Q: What is the target, and where does the binder sit?

A: It is a bacterial helix-turn-helix transcriptional regulator. The binder, an antibody Fv, covers a helical patch, two strands with their connecting loop, and part of the N-terminal tail. Every structure and effect on binding here comes from computation, not experiment.

Q: Here is the target: MPDETGHPALDEMELGAMFAALADPLRRQVVLTLAASQDTVRHCSAFDLPVTKATRTHHFRVLRESGLIRQVDCGNARTNRLRWDDLRARFPDLVALLQAEAEAQAAHGTREGAARPDPEATRI

And the starting binder: VH: EVQLVQSGAEVKKPGSSVKVSCKASGGSFRKHPLSWVRQAPGQGLEWMGVIEPFDGIKNYAQKFQGRVTITADESTSTAYMELSSLRSEDTAVYYCAREGRDSEDGKTISYWGQGTLVTVSS VL: NFMLTQPHSVSESPGKTVTISCTRSSGSIDDEYVQWYQQRPGSAPTTVIYDDDNRASGVPDRFSGSIDSSSNSASLTISGLKTEDEADYYCQSFDASLESWVFGGGTKLTVL

Predicted complex (target, then binder):
């Protein structure tokens, strides 16, 4: 049963729901951005998704119900983080995949943009 | 139904601290976040911060960083706001509020405490 | 870091319609949801509109919220005004860069 805040419990997290959530390119970009950030991106609007507010809310609900993210309710606004400890406990290979993809995306973005100070890199 | 009952009015000296309590009854204490909002005499509403009782996760308004501490005690269904290093401009009515959306039906819950007057004077 | 600007006061006769504006100073009003609160004298605020245009439980149909992207503003509209609508009204939104609520300055509604 999901908890009182609408998040699946650790034993309710299922890989199929996570893959279904990640299949959408916008939701995948949200997850990879959270995985790559040294400072966790917290609010839904910070991802600059090219959708309405209602569609944005739907995408984050799908991510929450899949167990990929934990939403923190700030009253009538929400912030988001990856459920790293829970994902690591149940799906360590998925964590490794997400970290590898986030690192690959950061390396690609570096080549396309101007040179930038190299943050401390995380390697697989 | 849900009620929020706050501690009584306080008179404080500059430089001291105040801790206001907010006891929730009815509903699930863990289900929705609790915010603190203040209102100086004749002025508008000013948000101070929020706690999610489920995780204990907090966010504070930048203006109050370093002076405000928000906590929650699930066993007594009570939230607390402590404001330190008080100044005369901290004289205000302090409200606790529970606002959020039910994840099932999407209806907003919105409950406010009765307010606690804190007067800071020498 | 933005402000929400409301008129200081508005007035209108019973049975008429009033609109209270809430203009965002920087960034887009469309970035974040807007809430509206009613505060009667001597009382705590109560939510009347959440998420731009949804009425809170128990709020009459004559209250409505809307967003105007071209003027970068939100509006609270109260039709069929009643004397019990006399109150202060606050808009509120979220500033993602500060992770904080932002309230408008408030509008005193007088029903004459």

How are residues identified?

A: Numbering is sequential along each chain. Binder residues are marked heavy or light; unmarked ones are the target's. Each variant is compared with the template, the best design so far.

Q: Is heavy Lys31 to Asp expected to keep, gain or lose binding?

A: Likely to gain, so it becomes the template. In CDR-H1, lysine rests against Glu4, whereas aspartate forms a salt bridge with Arg70. That pairing apparently outweighs having the negative Asp3 nearby.

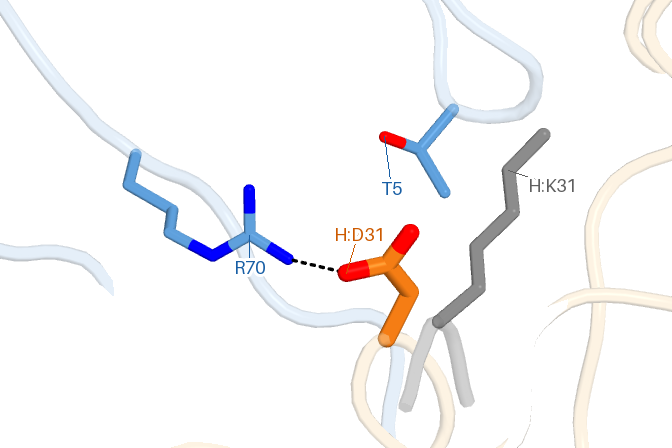
Heavy Lys31 to Asp near Thr5 and Arg70, with the old binder overlaid on the new pose: old side chain gray, new orange, target blue. Throughout, dashed lines are the polar contacts of just the one model drawn; a bond that most other predictions lack is treated as absent in the text.

Q: With heavy Phe54 to Leu, heavy Asp55 to Met and heavy Ser103 to Pro, does the variant bind better or worse than the template?

A: Far worse, by prediction. In the template, heavy Phe54 lies against Arg70, heavy Asp55 pairs with Arg81, and heavy Ser103 grazes the tail. Losing the charge pair may matter, but the variant cannot be placed reliably.

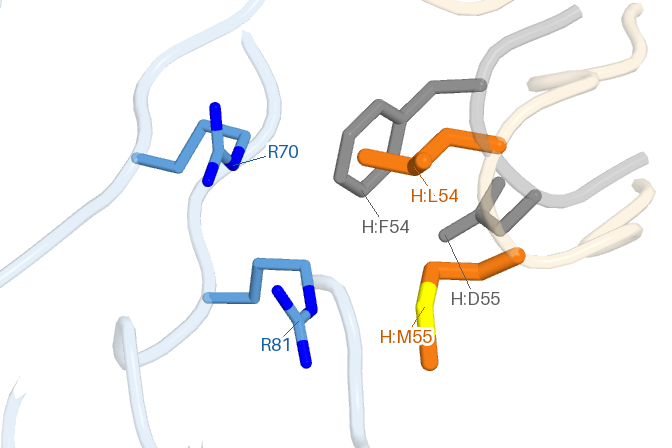
Heavy Phe54 to Leu and heavy Asp55 to Met, with Arg70 and Arg81.

Q: Is binding diminished with heavy Gly27 to Ser, heavy Asp55 to Arg and light Ala96 to Thr?

A: Yes, predicted binding falls sharply. The glycine and alanine only brush Glu4 and Ser45, respectively. No dependable structure emerges, though an arginine replacing Arg81's acidic partner could well repel it.

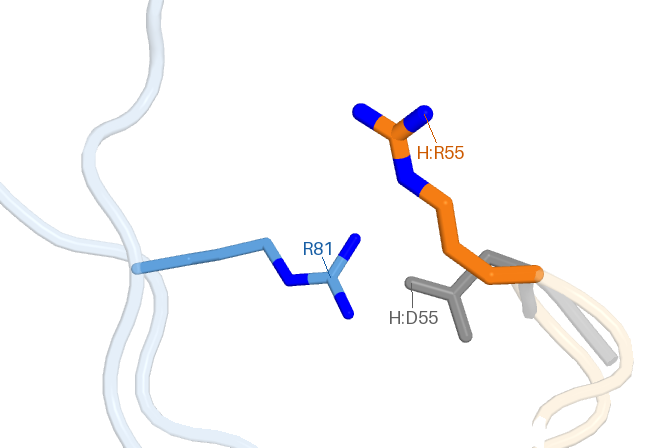
Heavy Asp55 to Arg, with Arg81.

Q: Should I expect a gain or loss from heavy Ser103 to Leu, light Ile29 to Met and light Phe94 to Tyr?

A: A loss is expected. Leucine finds no lasting partner, methionine adds a backbone hydrogen bond to Lys53, and tyrosine covers His43 and Ala77 as phenylalanine does. Light Glu99 loses its packing against His43, which may contribute.

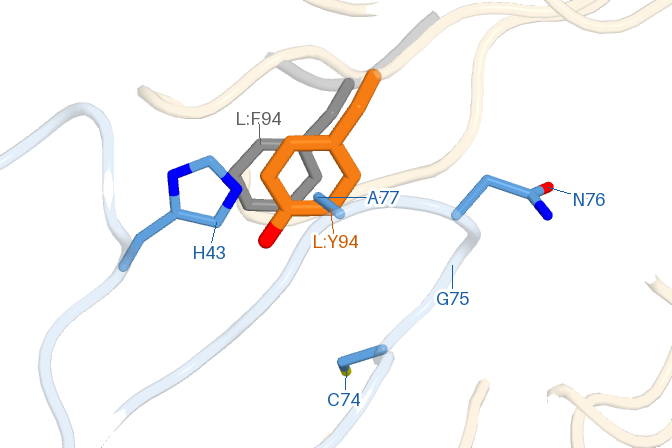
Light Phe94 to Tyr, with His43 and Cys74 through Ala77.

Q: Tell me whether the variant with heavy Gly100 to Tyr, heavy Ser103 to Ala and heavy Thr108 to Tyr binds the target better or worse than the template.

A: Better, as modelled, and all three join the template. These CDR-H3 positions go from little or no contact to packing: heavy Tyr100 against Asp73, heavy Ala103 against Glu4 and Thr5, and heavy Tyr108 against Gly75. Together they seem to outweigh lost contacts with Arg70 and Arg78.

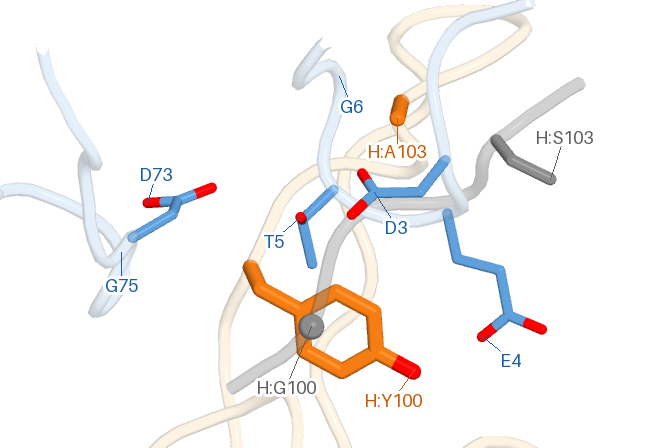
Heavy Ser103 to Ala and heavy Gly100 to Tyr, with Glu4, Thr5, Asp73 and Gly75.

Q: Does heavy Tyr100 to Lys diminish binding?

A: Yes, in the prediction. Lysine trades the ring's contact with Asp73 for a salt bridge to Glu4, and heavy Glu99 loses its backbone hydrogen bond with Gly75. A new charge pair may not repay what it displaces.

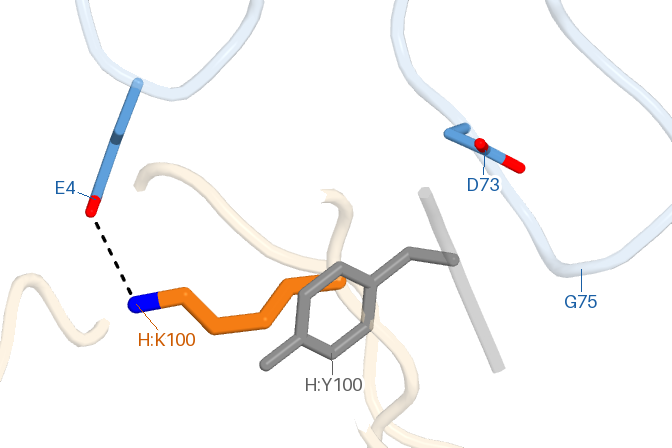
Heavy Tyr100 to Lys, with Glu4, Asp73 and Gly75.

Q: What is expected of heavy Glu52 to Trp, heavy Ala103 to His and light Gln92 to Lys?

A: A large predicted loss. Tryptophan touches Val72 and Cys74 but gives up glutamate's salt bridge to Arg81, and lysine drops glutamine's hydrogen bond to Asn76. Histidine's backbone bond with Glu4 apparently cannot compensate.

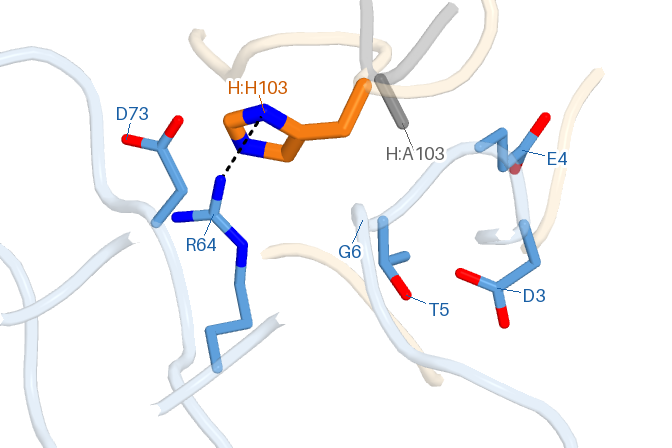
Heavy Ala103 to His, with Asp3 through Gly6, Arg64 and Asp73.

Q: Is binding better or worse with heavy Glu52 to Phe, light Tyr33 to Gly and light Gln92 to His?

A: Much worse, as computed. Histidine still bonds to Asn76, but the Arg81 bridge disappears again. Glycine also removes tyrosine's hydrogen bonds to Thr57 and the backbone of Lys53 and Ala54. Either loss could be responsible.

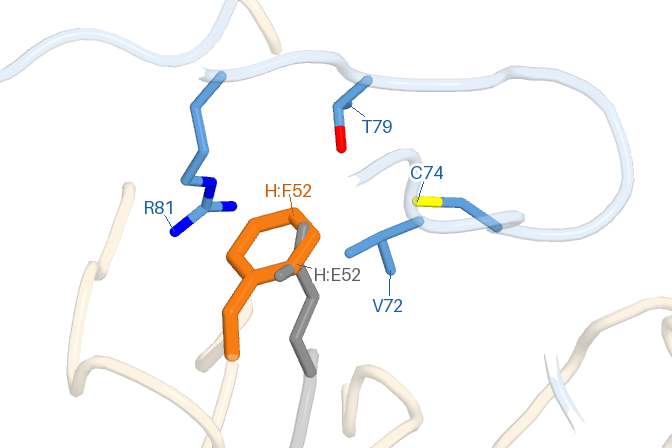
Heavy Glu52 to Phe, with Val72, Cys74, Thr79 and Arg81.

Q: Is binding diminished by heavy Glu99 to Leu, heavy Ile109 to Glu and light Trp101 to Gln?

A: No, it is predicted to improve, and this becomes the template. Leucine exchanges a backbone bond with Gly75 for packing against Asp73 and Cys74. Glutamine sheds tryptophan's packing but keeps the Asn76 hydrogen bond, while heavy position 109 has no stable contact either way. Removing an acid near Asp73 may help, though no substitution is tested alone.

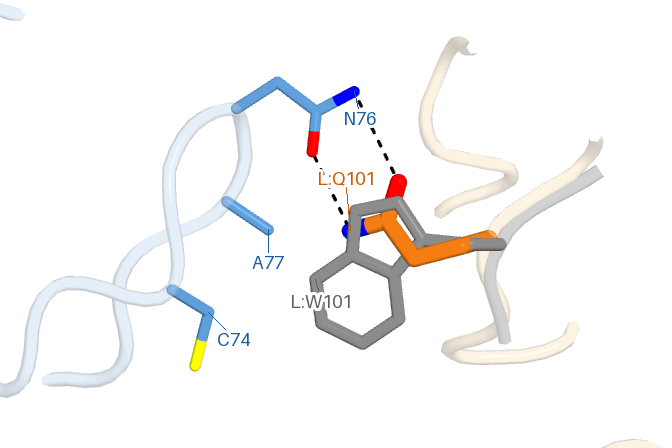
Light Trp101 to Gln, with Cys74, Asn76 and Ala77.

Q: Would light Glu99 to Asp keep, gain or lose binding?

A: It is expected to lose binding. This CDR-L3 glutamate leans on His43 and hydrogen-bonds to it. Aspartate has the same charge but does neither, presumably because it is one carbon shorter.

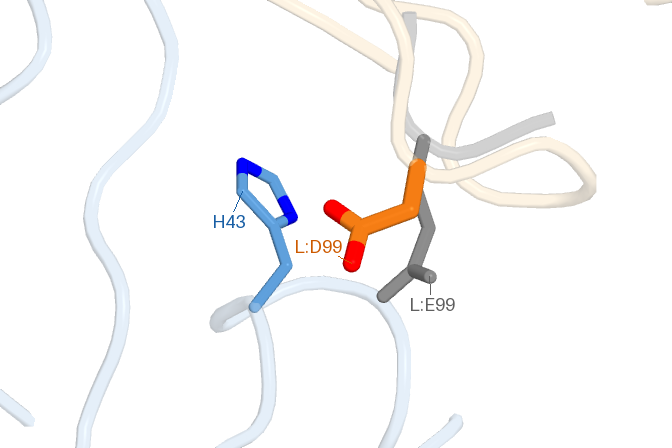
Light Glu99 to Asp, with His43.

Q: How do heavy Asp31 to Pro, heavy Phe54 to Leu and heavy Arg101 to Tyr compare with the template?

A: Modelled binding is worse. Leucine still meets Arg70, but the salt bridges from heavy Asp31 to Arg70 and heavy Arg101 to Asp73 give way to glancing contacts, which probably explains the decline.

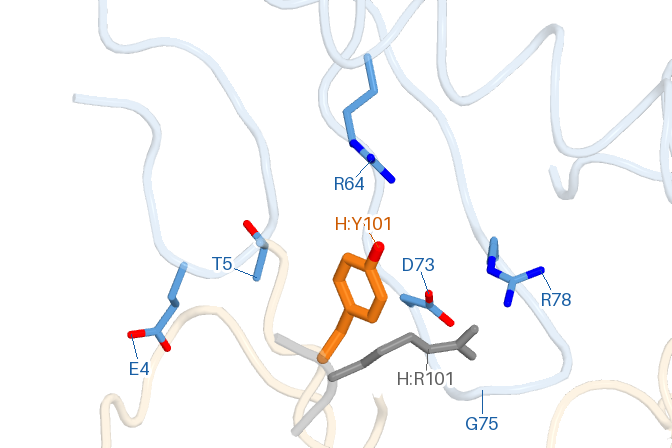
Heavy Arg101 to Tyr, with Glu4, Asp73, Gly75 and Arg78.

Q: Does light Asp52 to Tyr weaken binding?

A: Yes, greatly, by prediction. In CDR-L2, the salt bridge to Lys53 becomes a hydrogen bond, and CDR-L1 loses backbone bonds to Lys53 and Arg56. The acid may anchor the light chain on this helix.

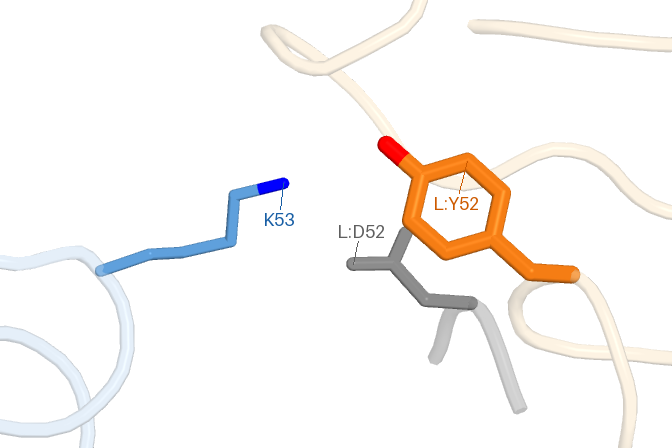
Light Asp52 to Tyr, with Lys53.

Q: Is a gain or loss likely from heavy Glu52 to Met, heavy Arg101 to Asn and light Gln35 to Ser?

A: A steep loss is predicted. Methionine keeps Val72 but loses Thr79 and Arg81, asparagine only skims Asp73, and serine bonds to Asn76 without glutamine's packing. The broken salt bridges are plausible causes.

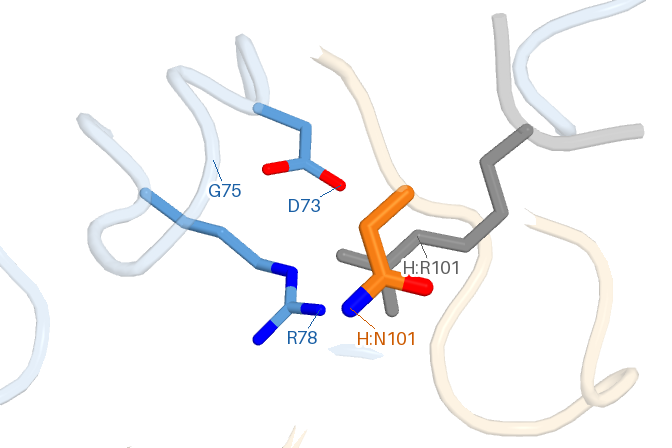
Heavy Arg101 to Asn near Asp73, Gly75 and Arg78, with the old binder overlaid on the new pose.

Q: Does the variant with heavy Asn59 to Gln, light Asp30 to Asn and light Glu32 to Asp bind better or worse than the template?

A: Worse, as computed. Light Asp32 retains the bonds to Ser45, Lys53 and Arg56, and light Asn30 still grazes Lys53. His43 loses a faint touch from heavy Asn59 and its hydrogen bond with light Glu99, but the contacts offer no firm explanation.

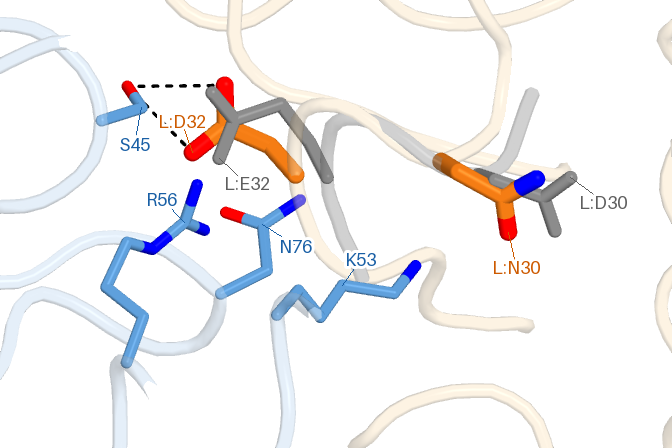
Light Glu32 to Asp and light Asp30 to Asn, with Ser45, Lys53, Arg56 and Asn76.

Q: Is binding diminished with light Asp52 to Phe?

A: Yes, the predicted drop is large. Phenylalanine loses Lys53 altogether, and the same CDR-L1 backbone bonds vanish as with tyrosine. Both rings remove charge and add bulk, so either change may matter.

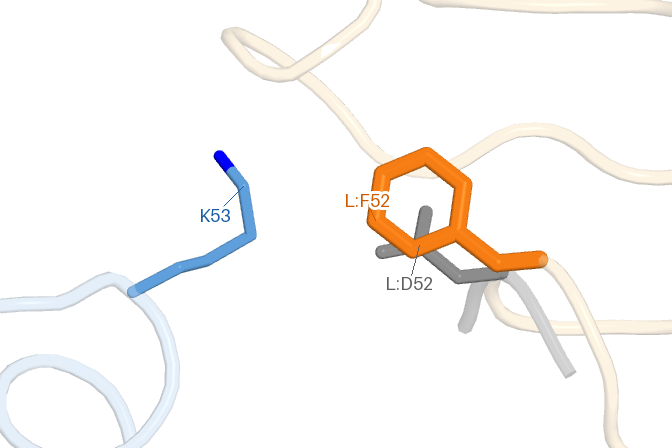
Light Asp52 to Phe, with Lys53.

Q: Would heavy Glu52 to Tyr, light Glu32 to Gln and light Gln101 to Ser keep, gain or lose binding?

A: A severe loss is expected. The template residues engage Arg81, Arg56 and Asn76, respectively. Neutralizing both arginines' partners is a plausible cause, but the variant's placement is too uncertain to show new contacts.

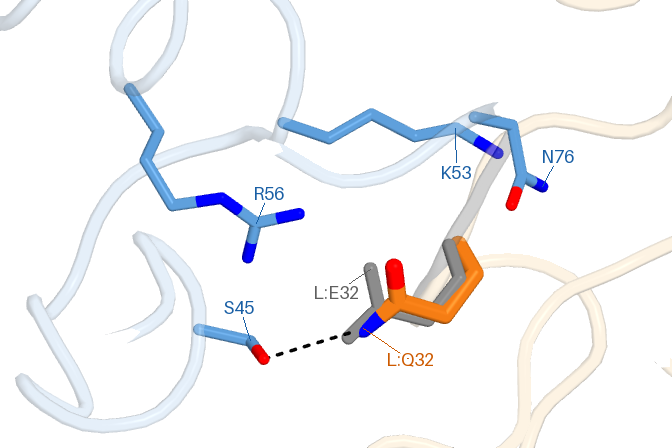
Light Glu32 to Gln, with Ser45, Lys53, Arg56 and Asn76.

Q: Which design is best overall?

A: This one: VH: EVQLVQSGAEVKKPGSSVKVSCKASGGSFRDHPLSWVRQAPGQGLEWMGVIEPFDGIKNYAQKFQGRVTITADESTSTAYMELSSLRSEDTAVYYCARLYRDAEDGKYESYWGQGTLVTVSS VL: NFMLTQPHSVSESPGKTVTISCTRSSGSIDDEYVQWYQQRPGSAPTTVIYDDDNRASGVPDRFSGSIDSSSNSASLTISGLKTEDEADYYCQSFDASLESQVFGGGTKLTVL

It carries heavy Asp31, heavy Leu99, heavy Tyr100, heavy Ala103, heavy Tyr108, heavy Glu109 and light Gln101. Its interface is confidently modelled, and its predicted binding is far better than the starting design's.

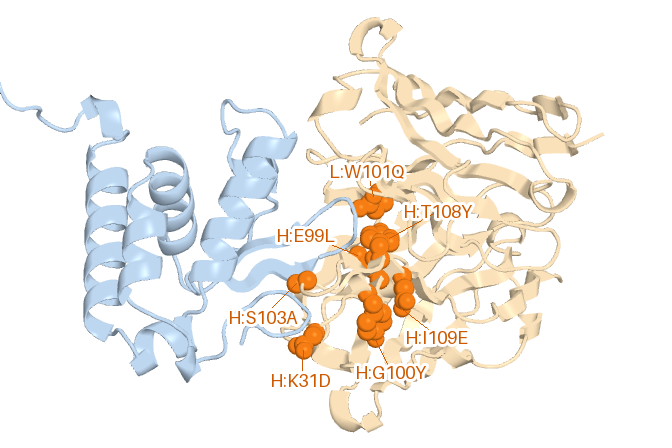
The final complex, with the target pale blue, the binder pale orange and substituted side chains as orange spheres.

Q: What does this target want from a binder?

A: The predictions favor acids facing its basic residues: light Asp52 at Lys53, light Glu32 at Arg56, heavy Asp31 at Arg70, and heavy Glu52 and heavy Asp55 at Arg81. Heavy Arg101 supplies the opposite charge for Asp73, and light Glu99 has the length to reach His43.

They also favor nonpolar packing from heavy Pro33 and heavy Leu99 around Cys74, and from heavy Ala103 on the tail. Rings fit at light Tyr33 against the helix and light Phe94 against His43, while the amides of light Gln35 and light Gln101 suit Asn76.

They disfavor aromatics at light 52, a shorter acid at light 99 and lysine at heavy 100. Every variant lacking the acid at heavy 52 or heavy 55 is also predicted to bind far worse, although each carries other substitutions too.